User: The target is a spore coat protein from a Bacillota bacterium.

Target sequence: MVQTQGLTPTESWFAHEQLSKEQLCLKKCGIYSNQIQDPQLKGSVQRLIDSCQRHVNALQGIVGQTNM

Starting minibinder: SRIEELIKEIIKLMENFVKKLKNGEDPEEAVKEFAKDLLEKREEIKVKDKEEIELGEPIAESPVRDFLEVAFTVKRGFEVMKFFNLPPSEFFN

Computed backbone of the complex, before any changes:
């Protein structure tokens, strides 16, 4: 939905910083999911991972040319 | 376990936030309530952590703190998506 030619430097840093934080959070959730004993909680964490991954994908689309 | 129960509580706060958005509640009000709930939970955990340290049973460096940080990141993610005019409901769908 963003129809601009690109992000300003400030918008780019804002989006990129959030993307980095969400990627780190996904990594931690994945690690902890393997350690959780309660199957119901493990399932809840997996759903969180799936949803956060979709958010990461959306942010990557915004930053487009500078992902990672 | 105590750690797993705290993680469940944090995840429930995130799920409640998303349910409010899916139910068509005002996103600005839903974010405010989510922020309030997270701040209260963080203070609750700080009090428990200090009590556990004083008794020799610390929660320090537990996954609970990381999941709390995840929840705050989810809240900020919604605000960022809103800024870029993207649908925040995709967090849990």
């Amino acid at each position: 939905m963003v129809q601009t030619q690109g992000l300003t430097p400030t918008e780019s840093w804002f989006a990129h910083e959030q993307l980095s934080k969400e990627q780190l959070c996904l990594k931690k959730c994945g690690i902890y999911s393997n350690q959780i004993q309660d199957p119901q909680l493990k399932g809840s964490v997996q759903r969180l991972i799936d949803s956060c991954q979709r958010h990461v994908n959306a942010l990557q689309g915004i930053v487009g040319q500078t992902n990672m | 376990s105590r750690i797993e129960e705290l993680i469940k509580e944090i995840i429930k706060l995130m799920e409640n936030f998303v349910k409010k958005l899916k139910n068509g509640e005002d996103p600005e009000e839903a974010v405010k309530e989510f922020a309030k709930d997270l701040l209260e939970k963080r203070e609750e955990i700080k009090v428990k952590d200090k009590e556990e340290i004083e008794l020799g049973e610390p929660i320090a460096e537990s996954p609970v703190r990381d999941f709390l940080e995840v929840a705050f990141t989810v809240k900020r993610g919604f605000e960022v998506m809103k800024f870029f005019n993207l649908p925040p409901s995709e967090f849990f769908n």

Model: All structures and binding outcomes discussed here are computed predictions, not measurements.

User: What happens in the first trial, with the binder replacement F67L?

Model: It is expected to reduce affinity sharply. F67, on binder helix 3, rests against target C29, Y32 and V45, and with leucine the binder cannot be placed reliably. This hydrophobic patch probably needs the larger aromatic ring. The starting design remains the parent, the best so far, on which each trial builds.

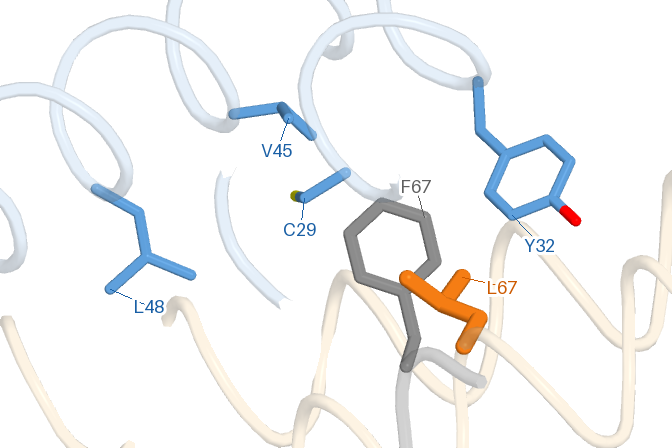
F67L near target C29, Y32, V45 and L48, with the old side chain gray, the new one orange and target residues blue. Each close-up shows one of several predicted models, with close polar atoms joined by dashes; the discussion ignores those that don't recur across predictions.

User: What about R76E on helix 3?

Model: Predicted affinity is about the same. Arginine touches target Q18 but sits near the positive K21. Glutamate forms a salt bridge with K21 and gives up the Q18 contact, changes that may cancel. The parent stays.

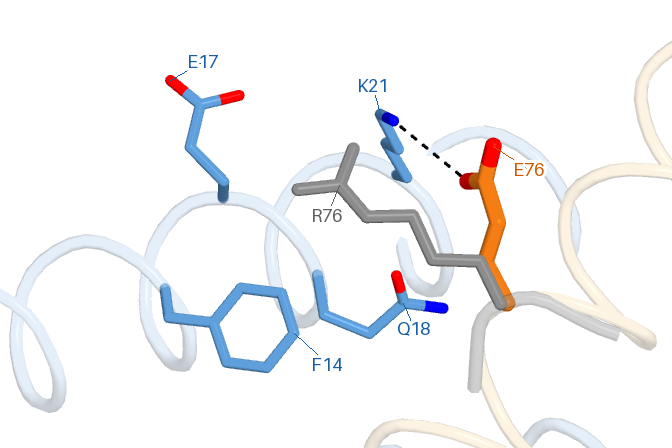
R76E beside target Q18 and K21.

User: And F92W, in the C-terminal loop?

Model: The modelled interface is no better or worse, so F92 stays. Tryptophan keeps the contact with target L48 and also reaches R47, without evident benefit.

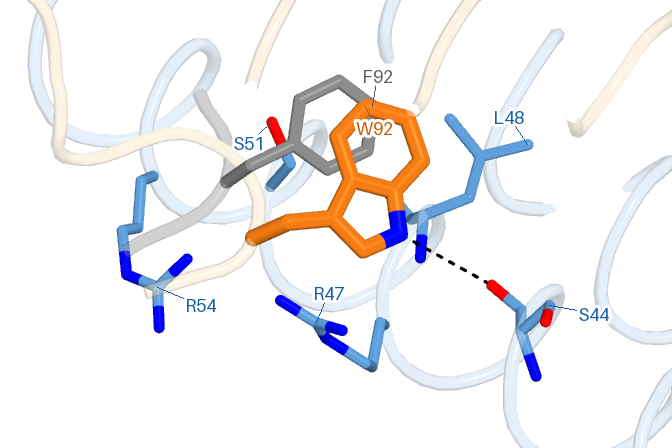
F92W with target R47 and L48.

User: How do I11L, V31F, R42I and P63E fare together?

Model: This is expected to be a much weaker binder and is dropped. In the parent, I11 on helix 1 meets target S44, P63 on helix 3 meets target Y32, and V31 and R42 on helix 2 make no lasting contact. The variant has no reliable placement, and no single replacement can be blamed.

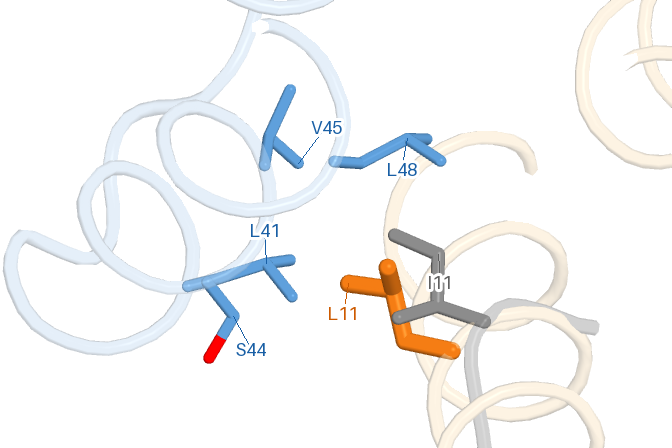
I11L among target L41, S44, V45 and L48.

User: What does the loop replacement N85G do?

Model: Expected affinity holds level, and N85 stays. Neither residue contacts the target consistently. Elsewhere, binder E15 gains a salt bridge to target R47 and binder R76 reaches target F14, to no net effect.

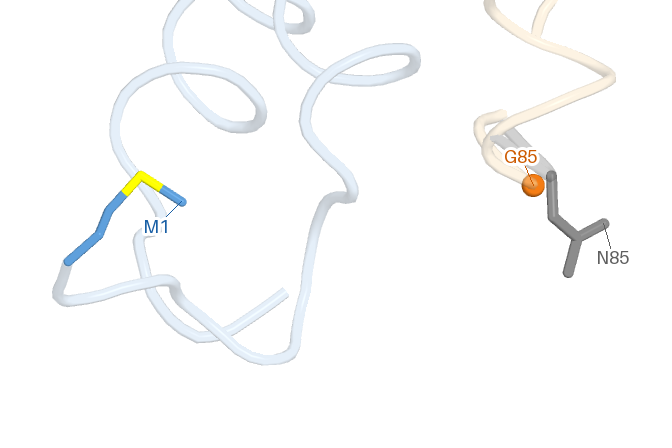
N85G with target M1.

User: What about V70L on helix 3?

Model: The modelled interface deteriorates, so V70 stays. Valine lies against target C25 and C29, and leucine adds L26. Despite some gains elsewhere, binder D66 loses its salt bridge to target K28 and its hydrogen bond to target Y32. Leucine's shape may nudge the helix out of position.

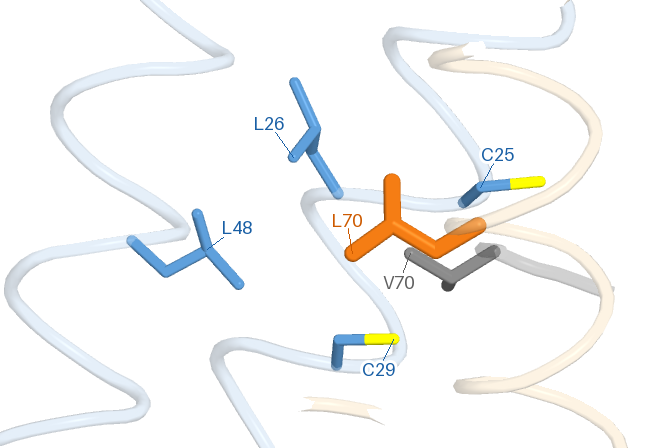
V70L against target C25, L26 and C29.

User: And E15L, F83L, E90Q and N93E combined?

Model: They are expected to reduce affinity greatly and are discarded. On helix 1, L15 gains packing against target S44 and L48. However, position 83 on helix 3 loses target E11 and F14, loop residue 90 trades a backbone hydrogen bond to target R54 for contact with A58, and binder E93 only grazes R54. The lost aromatic packing may matter, but it is not isolated here.

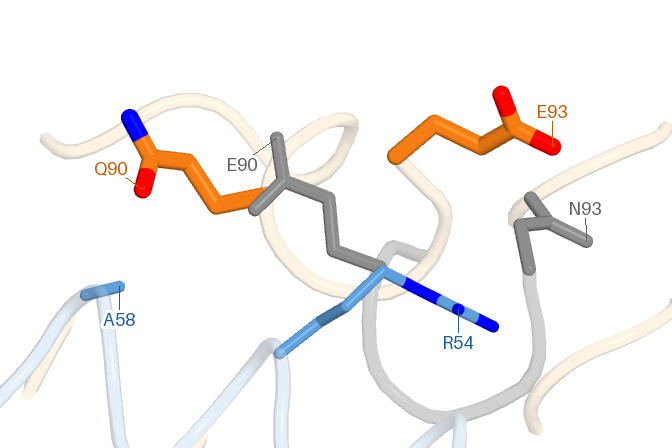
E90Q and N93E near target R54 and A58.

User: How does F84N, at the end of helix 3, fare?

Model: Predicted binding is essentially unchanged, and the parent stays. Phenylalanine nestles among target L7, E11, A15 and I62, whereas asparagine only brushes L7 and I62. New contacts from binder F91 and F92 around target H55 may compensate.

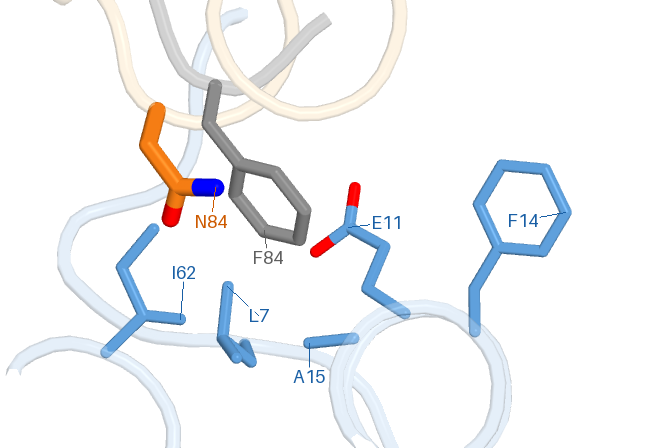
F84N among target L7, E11, A15 and I62.

User: What about E4L on helix 1?

Model: It makes little difference to expected affinity and is not kept. E4 hydrogen-bonds to the backbone of target Q37 and D38 and leans on L41, while leucine merely skims L41. Relief of repulsion from D38, plus new bonds from binder E15 to target S44 and R47, may offset the loss.

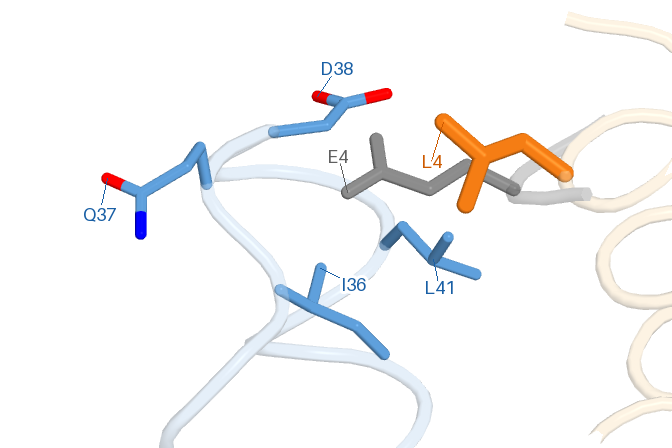
E4L beside target Q37, D38 and L41.

User: And V74Q on helix 3?

Model: This is expected to enhance affinity. Valine makes no lasting target contact, but glutamine hydrogen-bonds to target H55, probably because its longer side chain brings an amide within reach. Binder E15 also pairs with target R47, while binder M81 loses contact with H55. The variant becomes the parent.

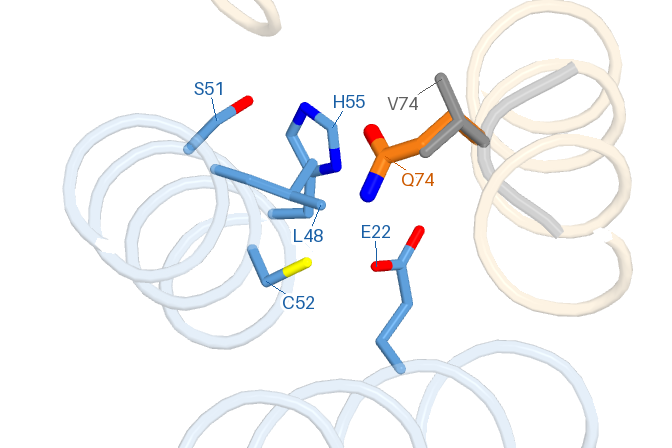
V74Q with target E22, L48 and H55.

User: What does P63M do?

Model: The modelled interface deteriorates badly, so P63 stays. Methionine still touches target Y32, but binder helix 1 loses packing against target L41 and S44, and binder K8 loses its salt bridge to target D38. Proline's rigid backbone may help align the binder's helices.

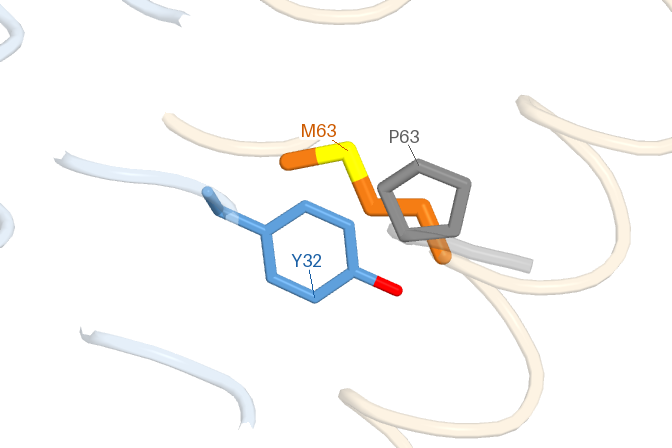
P63M beside target Y32.

User: How about T73V on helix 3?

Model: No real change in affinity is predicted, and the parent stays. Both residues contact target K21, E22 and C25 and make a backbone hydrogen bond to Q18, so threonine's hydroxyl seems dispensable.

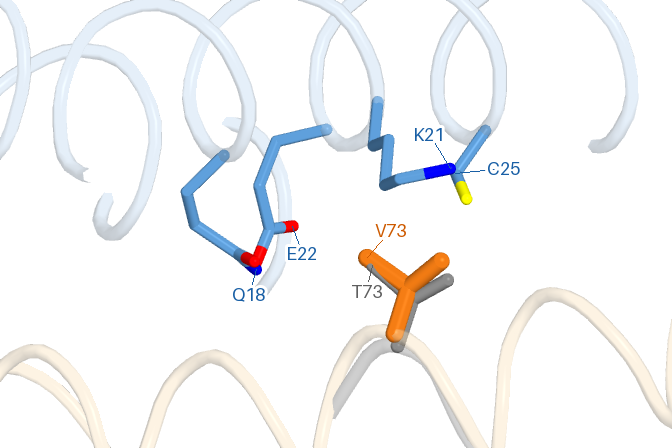
T73V with target Q18, K21, E22 and C25.

User: What comes of E15T, S62M, R76A and F83M together?

Model: A far weaker binder is expected, and the set is dropped. M62 on helix 3 gains a backbone hydrogen bond to target Y32, but T15 loses the salt bridge to target R47. Binder A76 and M83 retain only faint contact with target Q18 and E11, respectively, and helix 1 loses further contacts. The losses may add up.

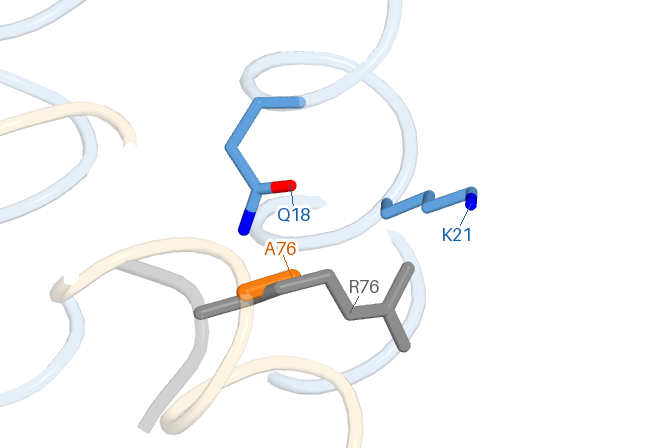
R76A near target Q18 and K21.

User: And I7V, F67L, Q74Y and F83W?

Model: Predicted affinity falls steeply, so the parent stays. The original residues engage target L41 (from I7 on helix 1), the Y32 patch, H55, and E11 and F14, respectively. The variant yields no trustworthy binding arrangement. F67L was damaging alone and could be enough, though the others may contribute.

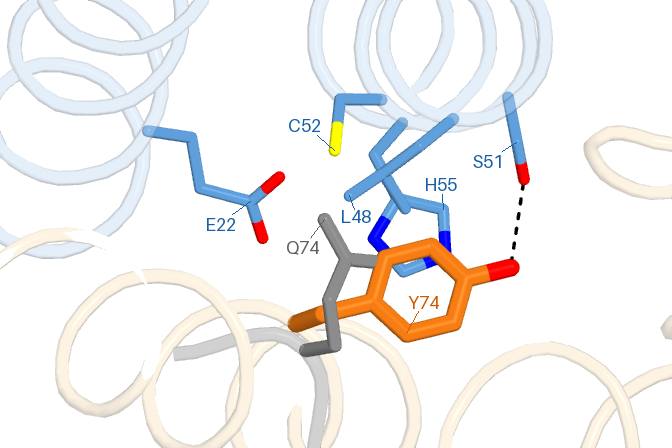
Q74Y among target E22, L48 and H55.

User: What about M14L, V70I, T73V and K75L?

Model: This is expected to be a stronger binder and becomes the parent. The replaced residues themselves explain little: L14 on helix 1 loosens contact with target L48, I70 keeps target C25 but loses C29 and L48, V73 preserves its contacts, and position 75 on helix 3 still has no steady partner. The benefit may be indirect, as binder Q74 gains a hydrogen bond to target E22 and binder K8 settles against target D38. No one replacement can be credited.

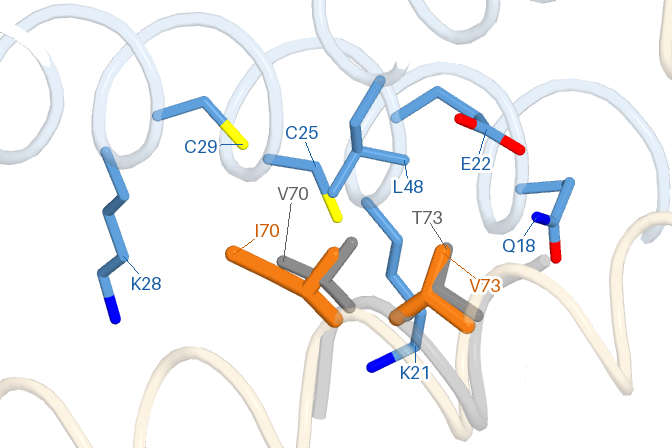
T73V and V70I near target K21, E22, C25 and C29.

User: How does the loop replacement E90L fare?

Model: The modelled interface improves, making this the parent. Glutamate only grazes target R54, whereas leucine rests on A58 and makes backbone hydrogen bonds to S51, R54 and H55. Binder F92 adds a backbone hydrogen bond to R54, and binder N93 reaches target R47. The nonpolar side chain probably helps seat the loop along the target helix.

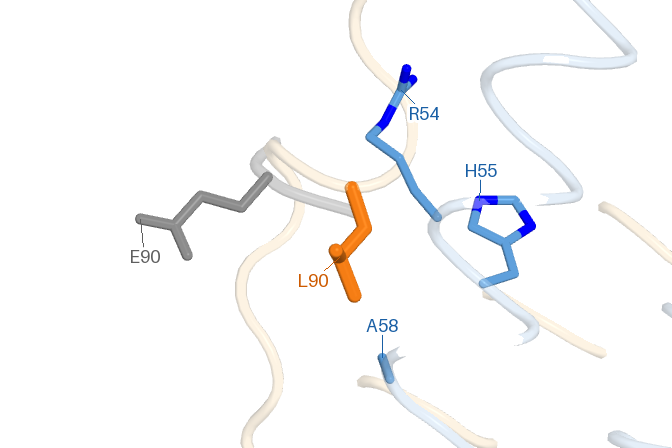
E90L beside target R54, H55 and A58.

User: And P63K?

Model: It is expected to reduce affinity severely and is discarded. Lysine loses proline's contact with target Y32, and the binder docks differently, again suggesting a structural role for proline.

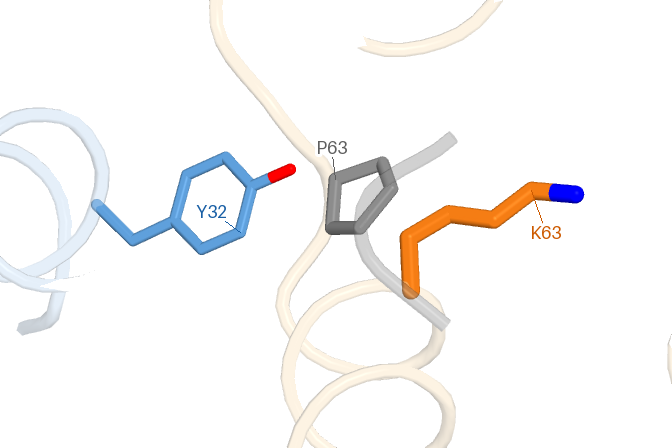
P63K with target Y32.

User: What does L55E on helix 2 do?

Model: Predicted binding stays about level, and the parent is retained. Neither side chain has a consistent target contact.

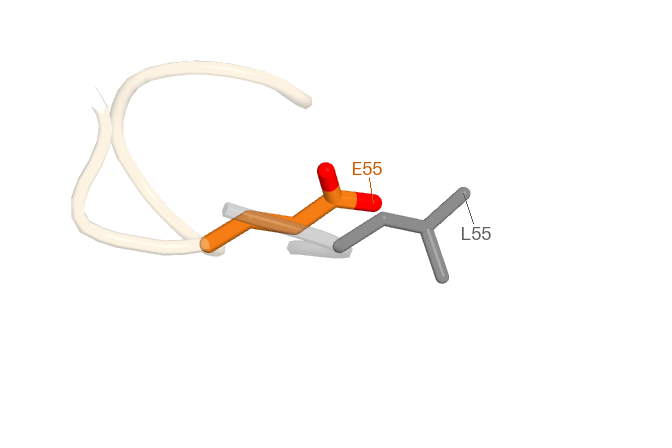
L55E, with no target residue close enough to be drawn.

User: Which design is best overall?

Model: The one carrying M14L, V70I, T73V, V74Q, K75L and E90L. It is expected to be a much stronger binder than the start, and its interface is predicted with confidence.

Final sequence: SRIEELIKEIIKLLENFVKKLKNGEDPEEAVKEFAKDLLEKREEIKVKDKEEIELGEPIAESPVRDFLEIAFVQLRGFEVMKFFNLPPSLFFN

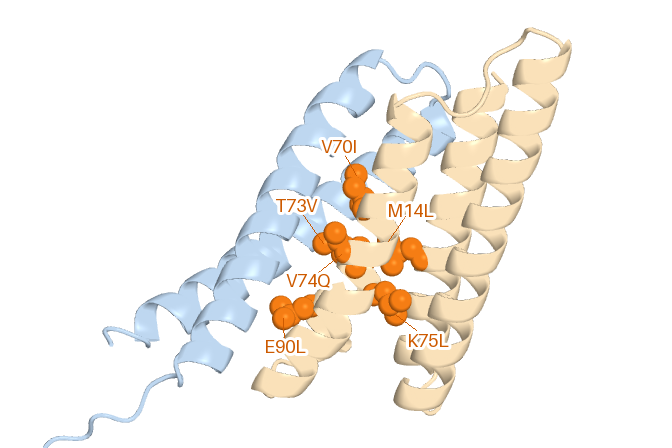
The final complex, with the target pale blue, the binder pale orange and side chains that differ from the start as orange spheres.

User: What does this target want from a binder?

Model: The predictions favor an interface built around binder helix 3, with rigid P63 against target Y32, aromatic F67 on target Y32, V45 and L48, and acidic D66 paired with target K28. They also favor glutamine at binder position 74, reaching target E22 and H55, and leucine at 90, drawing the loop toward target R54 and A58. Beta-branched residues suit binder positions 70 and 73 beside target C25. On helix 1, nonpolar I7 and I11 cover target L41 and S44, while binder K8 and E15 complement target D38 and R47.

Binder positions 4, 55, 76, 84, 85 and 92 tolerate the single replacements tried, without predicted gain. F83 seems worth keeping, although it changes only in combinations. The predictions argue against leucine at 67 or 70 and against replacing P63.